The target is a carrier domain-containing protein from Rhodoplanes elegans.

Target sequence: MDGTVMSHLTTPMRILDQAQPATRQEQVMVHPKQTAADQVRAVLCSVVSYEPDEITDDRTLYSLHADELEVDEIAVRLEIEFGVRIGADAVSGDTTVAELIATVVGRLEAA

Starting binder sequence: SSELRREIDEALENAKFIVEELLFIAYRGERQEPERREIYESIYDELFAIHAAIEEAMAEVRA

The two are predicted to dock like this:
């Protein structure tokens, strides 16, 4: 488990209560679409206990064992992380990782 | 001094945590009381701006 925290790491969750803005900082300099997907996975890892490579595009938030409160936390964390409003109706347990990424990218492009 | 900056940074981290909890509560208000959504959205928007301001302040302290 501790190695998980190191993976992108030095991170965070590592420890479960560490925010890792520094890790995300390096990704900001990459093109937004690929960087956004990596950042979405990082947010997911901060809420659910999975490694980034386990969070594949076709998985729903329910399949990652996010409960209703964790789904809401994911949505809020994405909004503050990306500085966009996603909206209270856009994310549910049935939302897949791919759909979540597409939603975030769409909101960034709509600015 | 570096000790004062550490104290300010810690206080800002605590404030950020509290604001994140309030954001979560307001978000749930939007979902649970859709007939009052505008009120909760207004609260959320204000907290969202406060969160950004706290992050800016933390960046200045850490510079």
């Amino acid at each position: 488990m501790d190695g998980t925290v190191m993976s992108h790491l030095t991170t965070p969750m590592r420890i479960l209560d560490q925010a890792q803005p520094a890790t995300r900082q390096e990704q900001v300099m990459v093109h937004p679409k690929q960087t956004a997907a990596d950042q979405v996975r990082a947010v997911l890892c901060s809420v659910v206990s999975y490694e980034p490579d386990e969070i594949t595009d076709d998985r729903t938030l329910y399949s990652l064992h996010a409960d209703e409160l964790e789904v809401d936390e994911i949505a809020v964390r994405l909004e503050i992380e990306f500085g966009v409003r996603i909206g209270a109706d856009a994310v549910s347990g049935d939302t897949t990782v791919a759909e979540l990424i597409a939603t975030v990218v769409g909101r960034l492009e709509a600015a | 001094s570096s000790e004062l900056r550490r104290e300010i940074d810690e206080a800002l981290e605590n404030a950020k945590f509290i604001v994140e909890e309030l954001l979560f509560i307001a978000y749930r208000g939007e979902r649970q009381e859709p007939e009052r959504r505008e009120i909760y959205e207004s609260i959320y928007d204000e907290l969202f701006a406060i969160h950004a301001a706290i992050e800016e302040a933390m960046a200045e302290v850490r510079a």

All structures and binding effects here are computed, not measured, and may be mistaken.

In the presence of Asp45→Trp, predicted binding appears diminished. Asp45, in the binder's second helix, forms a salt bridge with target Arg85. Trp only rests against that arginine, and the binder shifts, perhaps to accommodate the bulky ring. The starting design is retained.

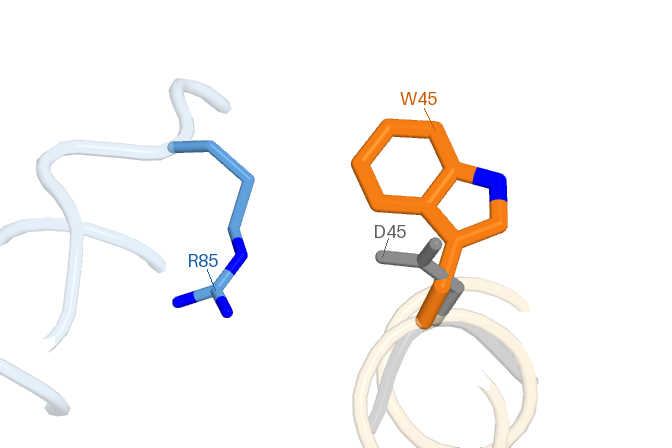
Asp45→Trp beside target Arg85, with the old side chain gray, the new one orange and target residues blue. Dashes in these pictures mark polar contacts in a single prediction; a bond that most other predictions lack is treated as absent in the text.

The computed verdict on Tyr27→Glu/Phe48→Met is greatly reduced binding. Tyr27, in the first helix, lies against target Asp72, Ala75, Val76 and Ala88 and hydrogen-bonds to the Gly87 backbone. Phe48, in the second, covers target Glu79, Ile80 and Gly83. The variant has no reliable placement and is dropped. Losing both rings and introducing an acid near Asp72 could each contribute.

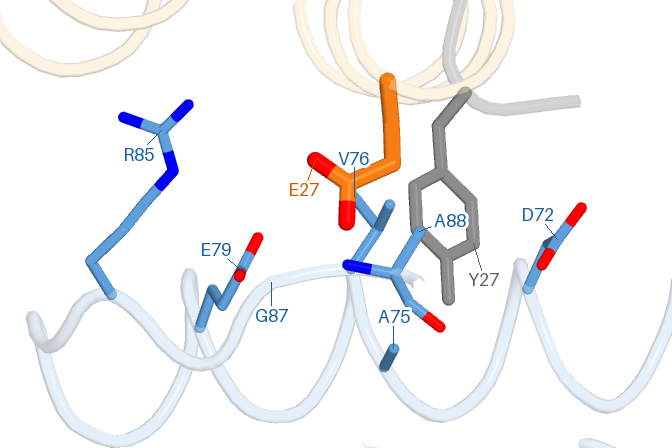
Tyr27→Glu with target Asp72, Ala75, Val76, Glu79, Arg85, Gly87 and Ala88.

In silico, Phe24→Pro/Phe48→Leu should lower affinity. Binder Phe24, in the first helix, contacts target Leu69, Asp72 and Glu73. Proline tends to disrupt helices and Leu48 lacks the flat ring of Phe, but the variant's position is too uncertain to show which matters. It is discarded.

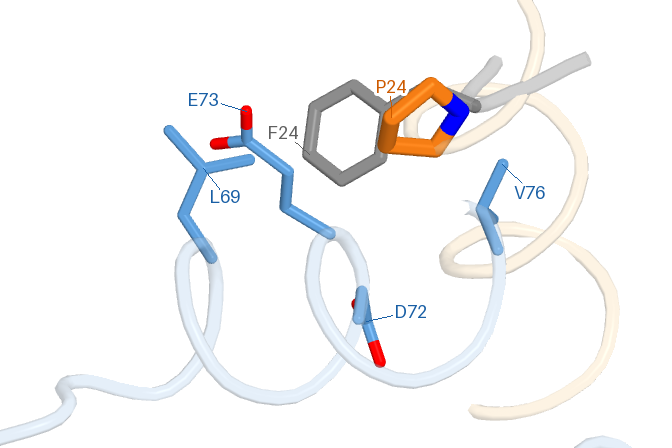
Phe24→Pro with target Leu69, Asp72, Glu73 and Val76.

The Phe17→Gly variant is predicted to associate more readily than the starting design and becomes the best design so far. Neither residue at this first-helix position touches the target consistently, so the contacts do not explain the gain.

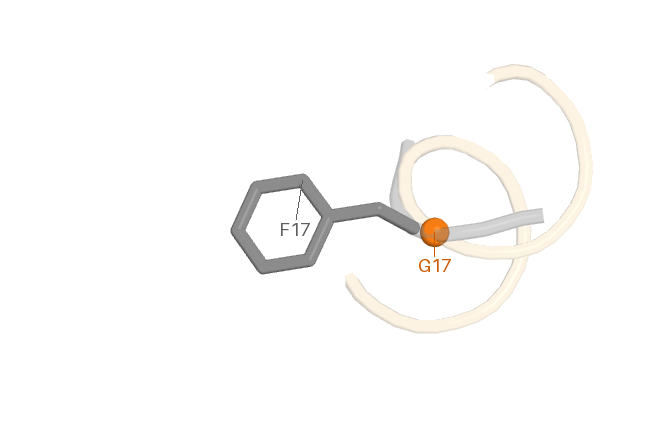
Phe17→Gly, with no target residue near enough to be drawn.

Phe24→Trp/Arg31→Leu/Phe48→Leu may render the binder far less potent in the model, and is rejected. It enlarges one ring, removes another and replaces first-helix Arg31, which pairs with target Asp72 and touches Ala88. Leucine cannot form that salt bridge, although with no dependable pose the three effects remain inseparable.

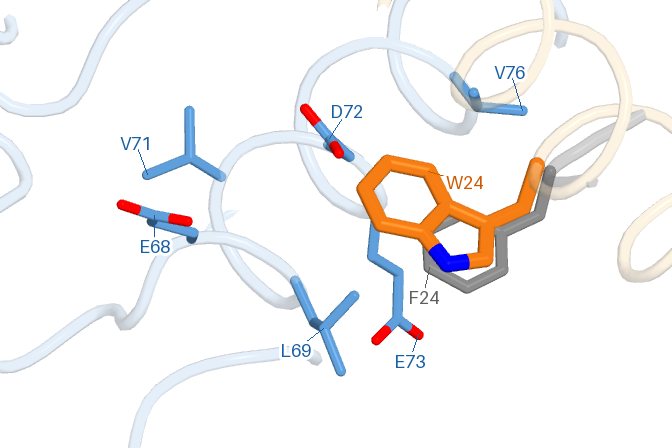
Phe24→Trp, with the variant laid onto the earlier design's pose, near target Glu68, Leu69, Val71, Asp72, Glu73 and Val76.

With Tyr27→Leu, predicted binding appears sharply diminished. Leucine still reaches target Asp72 and Ala88 but loses Ala75 and Val76. New contacts from binder Leu23 to target Val76 and binder Arg28 to target Glu68 do not compensate. This patch seems to need a broad ring, and Tyr27 stays.

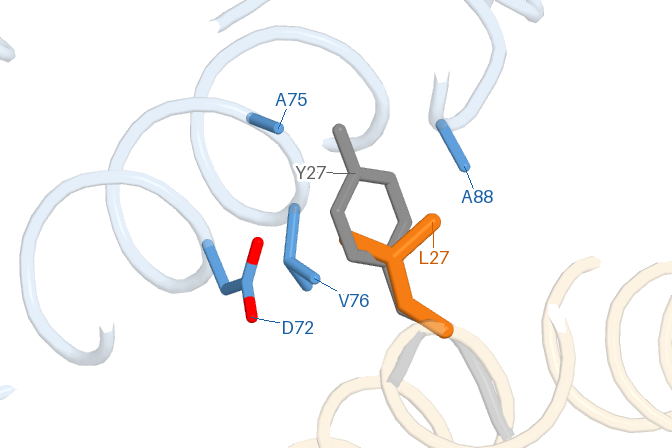
Tyr27→Leu, with the old binder laid onto the new pose, near target Asp72, Ala75, Val76 and Ala88.

The modelled verdict on Tyr27→Asn/Arg37→Asn is much weaker binding. The small, polar Asn27 retains only target Val76, and second-helix residue 37 loses its salt bridge to target Asp89. Binder Phe24 trades target Leu69 and Asp72 for Val76, while binder Glu30 separates from target Arg85. Either mutation could drive these losses, and neither is kept.

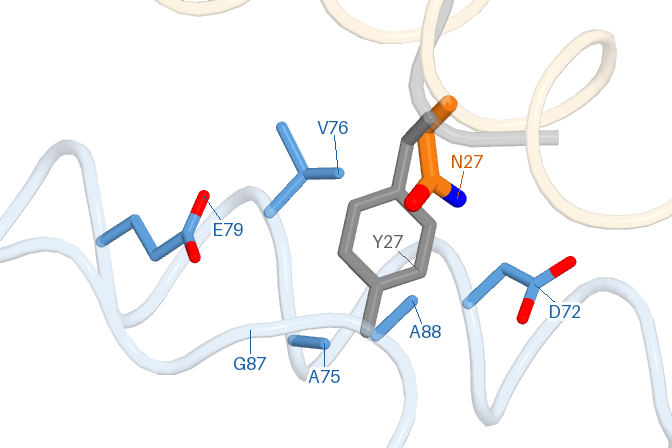
Tyr27→Asn with target Asp72, Ala75, Val76, Glu79, Gly87 and Ala88.

In silico, Phe24→Leu/Arg31→Lys/Gln32→Arg should raise affinity, and all three are carried forward. Leu24 preserves the contacts with target Leu69, Asp72 and Glu73, and Lys31 keeps both the Asp72 salt bridge and the Ala88 contact. Binder residue 32 has no stable partner before or after. Added positive charge near an acidic surface may help, but the contacts reveal no clear cause.

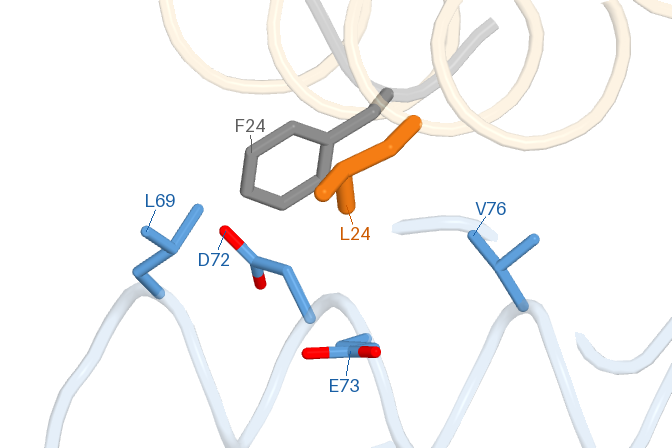
Phe24→Leu with target Leu69, Asp72, Glu73 and Val76.

The Arg28→Met variant is expected to associate about as readily as the best design so far, which stands. First-helix Arg28 touches target Leu69 and forms a salt bridge with Asp72, whereas methionine keeps only Leu69. The bridge seems dispensable, possibly because binder Lys31 also pairs with Asp72.

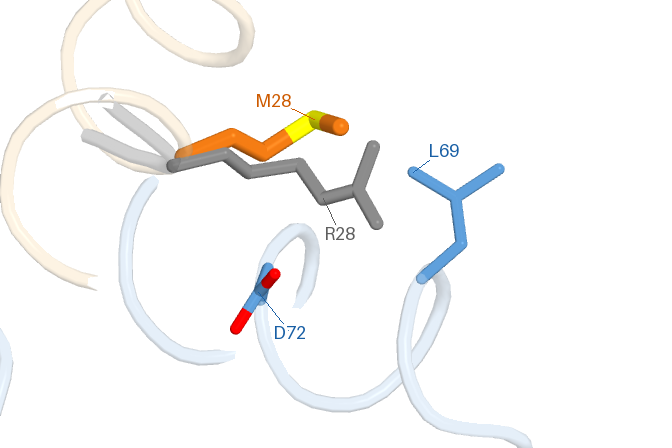
Arg28→Met with target Leu69 and Asp72.

Arg28→His/Lys31→Ile is predicted to make the binder less potent and is not adopted. His28 still touches target Leu69 and hydrogen-bonds to Asp72, but Ile31 only grazes Asp72 and Ala88. The binder shifts: its Leu24 leaves target Leu69, and its Glu20 replaces Leu23 against target Ile80. Removing both positive partners of Asp72 is a plausible cause.

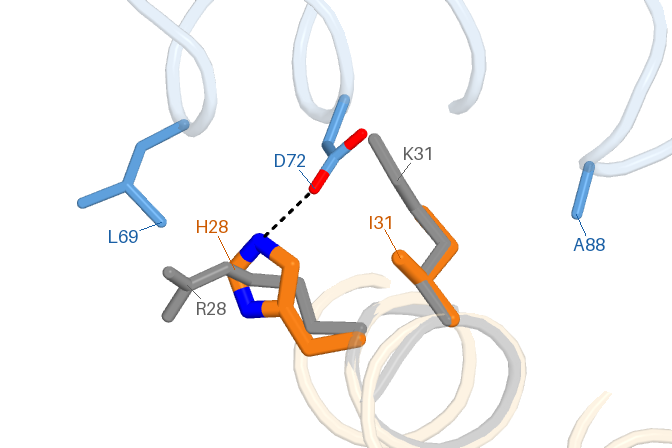
Arg28→His/Lys31→Ile, with the old binder laid onto the new pose, near target Leu69, Asp72 and Ala88.

In the presence of Glu30→Val, modelled binding appears enhanced, and the mutation is kept. This first-helix position gives up a salt bridge to target Arg85 but stays against Ala88, which may suit a small nonpolar neighbor. The pose changes, bringing binder Phe48 onto Arg85. Binder Glu20 also takes over from Leu23 at target Ile80, and binder Leu24 loses target Leu69. Better packing may outweigh the lost charge pair.

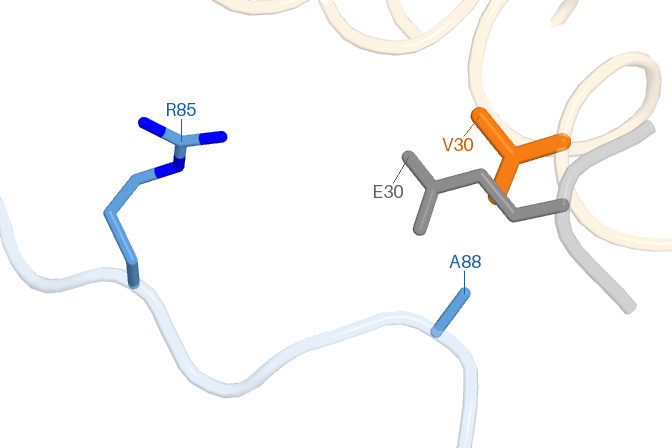
Glu30→Val with target Arg85 and Ala88.

The computed verdict on Ile18→Thr/Arg28→Met/Lys31→Arg is improved binding, and this becomes the best design so far. Arg31 keeps the links to target Asp72 and Ala88 and adds hydrogen bonds to the Ala88 and Val91 backbone, as its branched guanidinium tip allows. Met28 retains packing on target Leu69 but gives up Asp72 and a hydrogen bond to the Leu69 backbone. First-helix residue 18 has no lasting contact. The new bonds could explain the gain, though Arg31 is not tested alone.

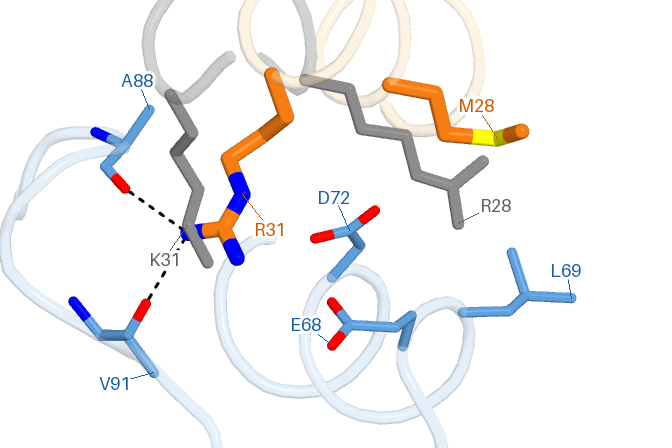
Lys31→Arg and Arg28→Met with target Glu68, Leu69, Asp72, Ala88 and Val91.

In silico, His51→Arg should lower affinity, so histidine remains. Both residues at this second-helix position lie against target Ile80, but the binder moves and its Leu23 also meets Ile80. A long, charged side chain may suit this nonpolar spot less well, although no lost contact accounts for the result.

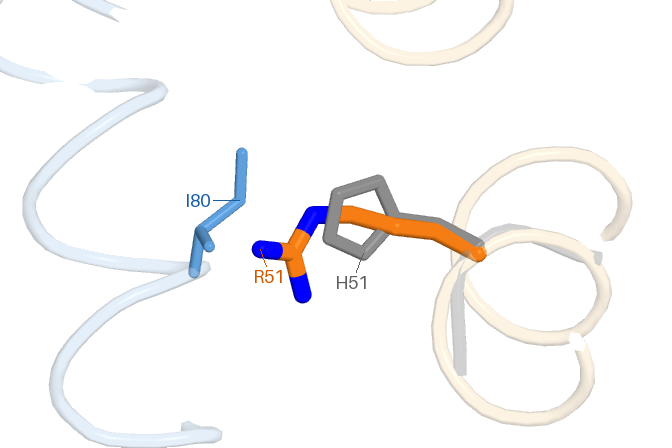
His51→Arg, with the old binder laid onto the new pose, near target Ile80.

The Glu21→Leu/Tyr27→Phe variant is predicted to associate more readily than the best design so far and replaces it. Phe27 preserves the ring's contacts with target Asp72, Ala75, Val76 and Ala88 and adds Gly87, suggesting that the hydroxyl is unnecessary. As the pose adjusts, binder Arg31 packs against Asp72 instead of Ala88. First-helix residue 21 makes no regular contact, but removing its negative charge could also contribute.

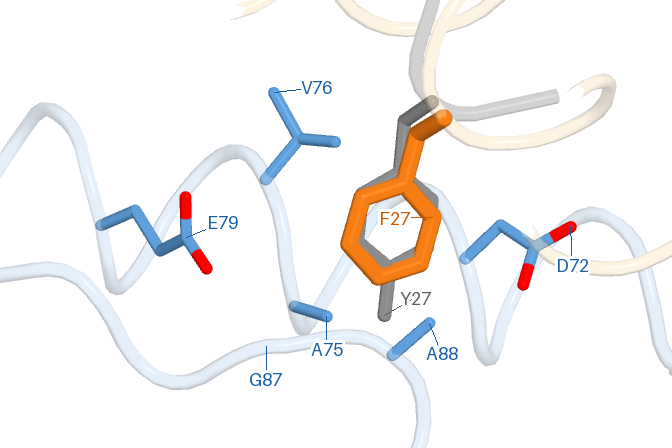
Tyr27→Phe with target Asp72, Ala75, Val76, Glu79, Gly87 and Ala88.

Leu24→Val/Tyr44→Ser/His51→Leu may leave the binder far less potent by prediction, and is rejected. The shorter Val24 keeps target Glu73 and gains Val76 but loses Leu69 and Asp72. Second-helix Tyr44 spans target Val76, Glu79 and Arg85 and hydrogen-bonds to Glu79, while serine offers only a hydrogen bond to Arg85. Leu51 still touches target Ile80. In the shifted pose, binder Phe48 leaves Ile80, binder Arg32 loses a salt bridge it has acquired with Asp72, and binder Glu41 approaches the like-charged target Asp89. New packing by binder Leu23 and Val30 apparently cannot offset this.

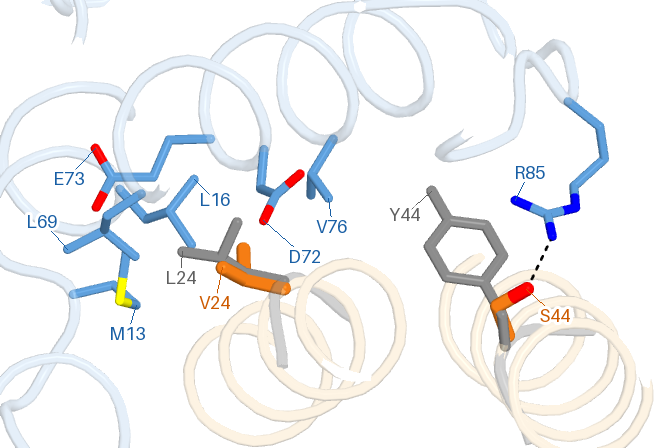
Leu24→Val/Tyr44→Ser, with the old binder laid onto the new pose, near target Met13, Leu16, Leu69, Asp72, Glu73, Val76 and Arg85.

With Asp45→Ser, predicted binding appears essentially unaffected, and Asp45 is retained. Serine scarcely reaches target Arg85, so the salt bridge seems to contribute little. The earlier penalty for Trp therefore more likely reflects bulk than lost charge.

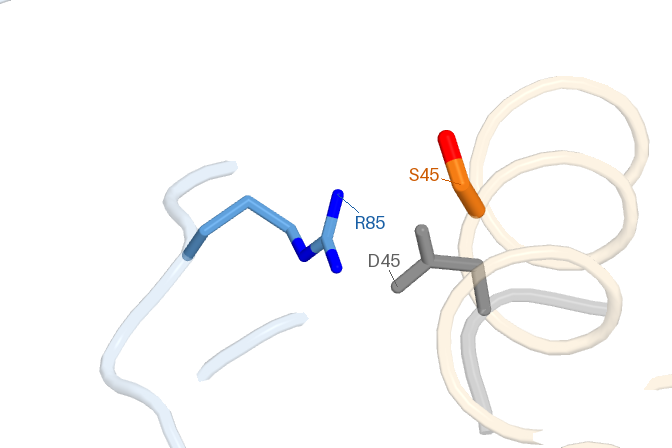
Asp45→Ser with target Arg85.

The modelled verdict on Ser1→Ile/Met28→Tyr is reduced binding, and neither is kept. Residue 1, at the binder's tip, has no steady contact in either form. Tyr28 only brushes target Leu69 and Asp72, and binder Arg32 loses its bridge to Asp72. A rigid ring may fit against Leu69 less well than flexible methionine.

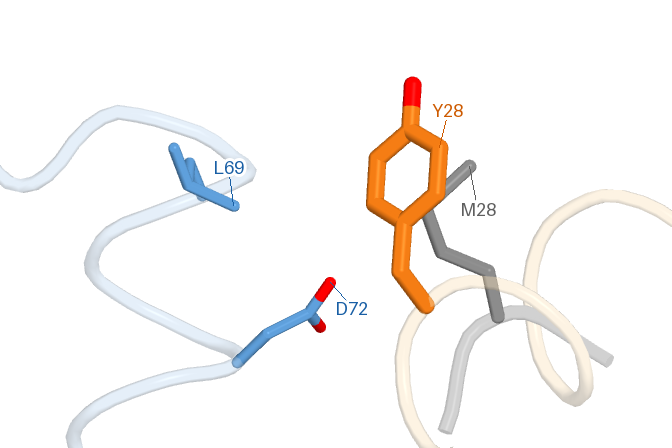
Met28→Tyr with target Leu69 and Asp72.

In silico, Arg5→Asp/Leu24→Glu/Phe48→His should lower affinity substantially, and the variant is discarded. Glu24 exchanges leucine's packing for contact with target Val76 and places a negative charge near Glu73. His48 hydrogen-bonds to target Glu79 and stays against Arg85 but loses Ile80 and Gly83. Binder His51 also leaves Ile80, which binder Leu23 now touches. First-helix residue 5 has no consistent partner. Repulsion and poorer nonpolar packing probably both contribute.

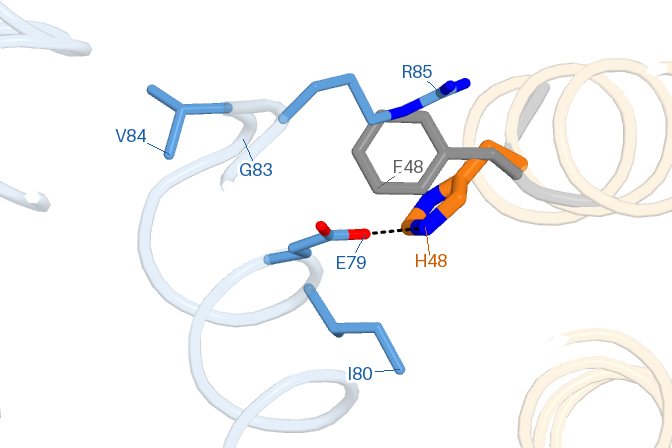
Phe48→His with target Glu79, Ile80, Gly83, Val84 and Arg85.

The best design overall comes from the Glu21→Leu/Tyr27→Phe step. It is predicted to bind far better than the starting design, with a confidently modelled interface.

Final binder sequence: SSELRREIDEALENAKGTVELLLLIAFMGVRREPERREIYESIYDELFAIHAAIEEAMAEVRA

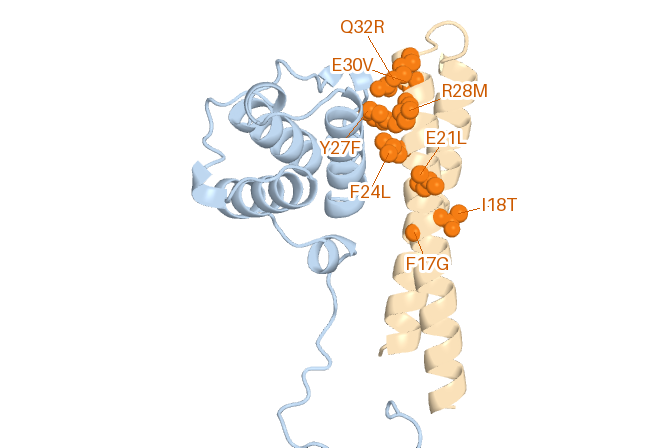
The final complex, with the target pale blue, the binder pale orange and side chains that differ from the start as orange spheres.

The predictions favor a binder that covers the target's helix from Leu69 to Ile80 and the following loop with nonpolar and aromatic side chains. The clearest preference is for a ring at binder position 27, Phe or Tyr, over target Ala75, Val76 and Ala88. The favored design also has Leu24 and Met28 against target Leu69, Val at position 30, Tyr44 and Phe48 across target Glu79 and Arg85, and Glu20, Phe48 and His51 around target Ile80. Support for positions 24, 44 and 48 comes only from combined mutations.

Positive residues appear to suit the acidic rim: binder Arg31 pairs with target Asp72 while reaching the Ala88 and Val91 backbone, Arg32 pairs with Glu68 and Asp72, and Arg37 with Asp89. Salt bridges from binder positions 28, 30 and 45 seem expendable. The predictions argue against replacing the ring at 27 with a smaller side chain, placing acids at 24 or 27, leaving target Asp72 without a positive partner, and introducing Trp at 45 or Arg at 51.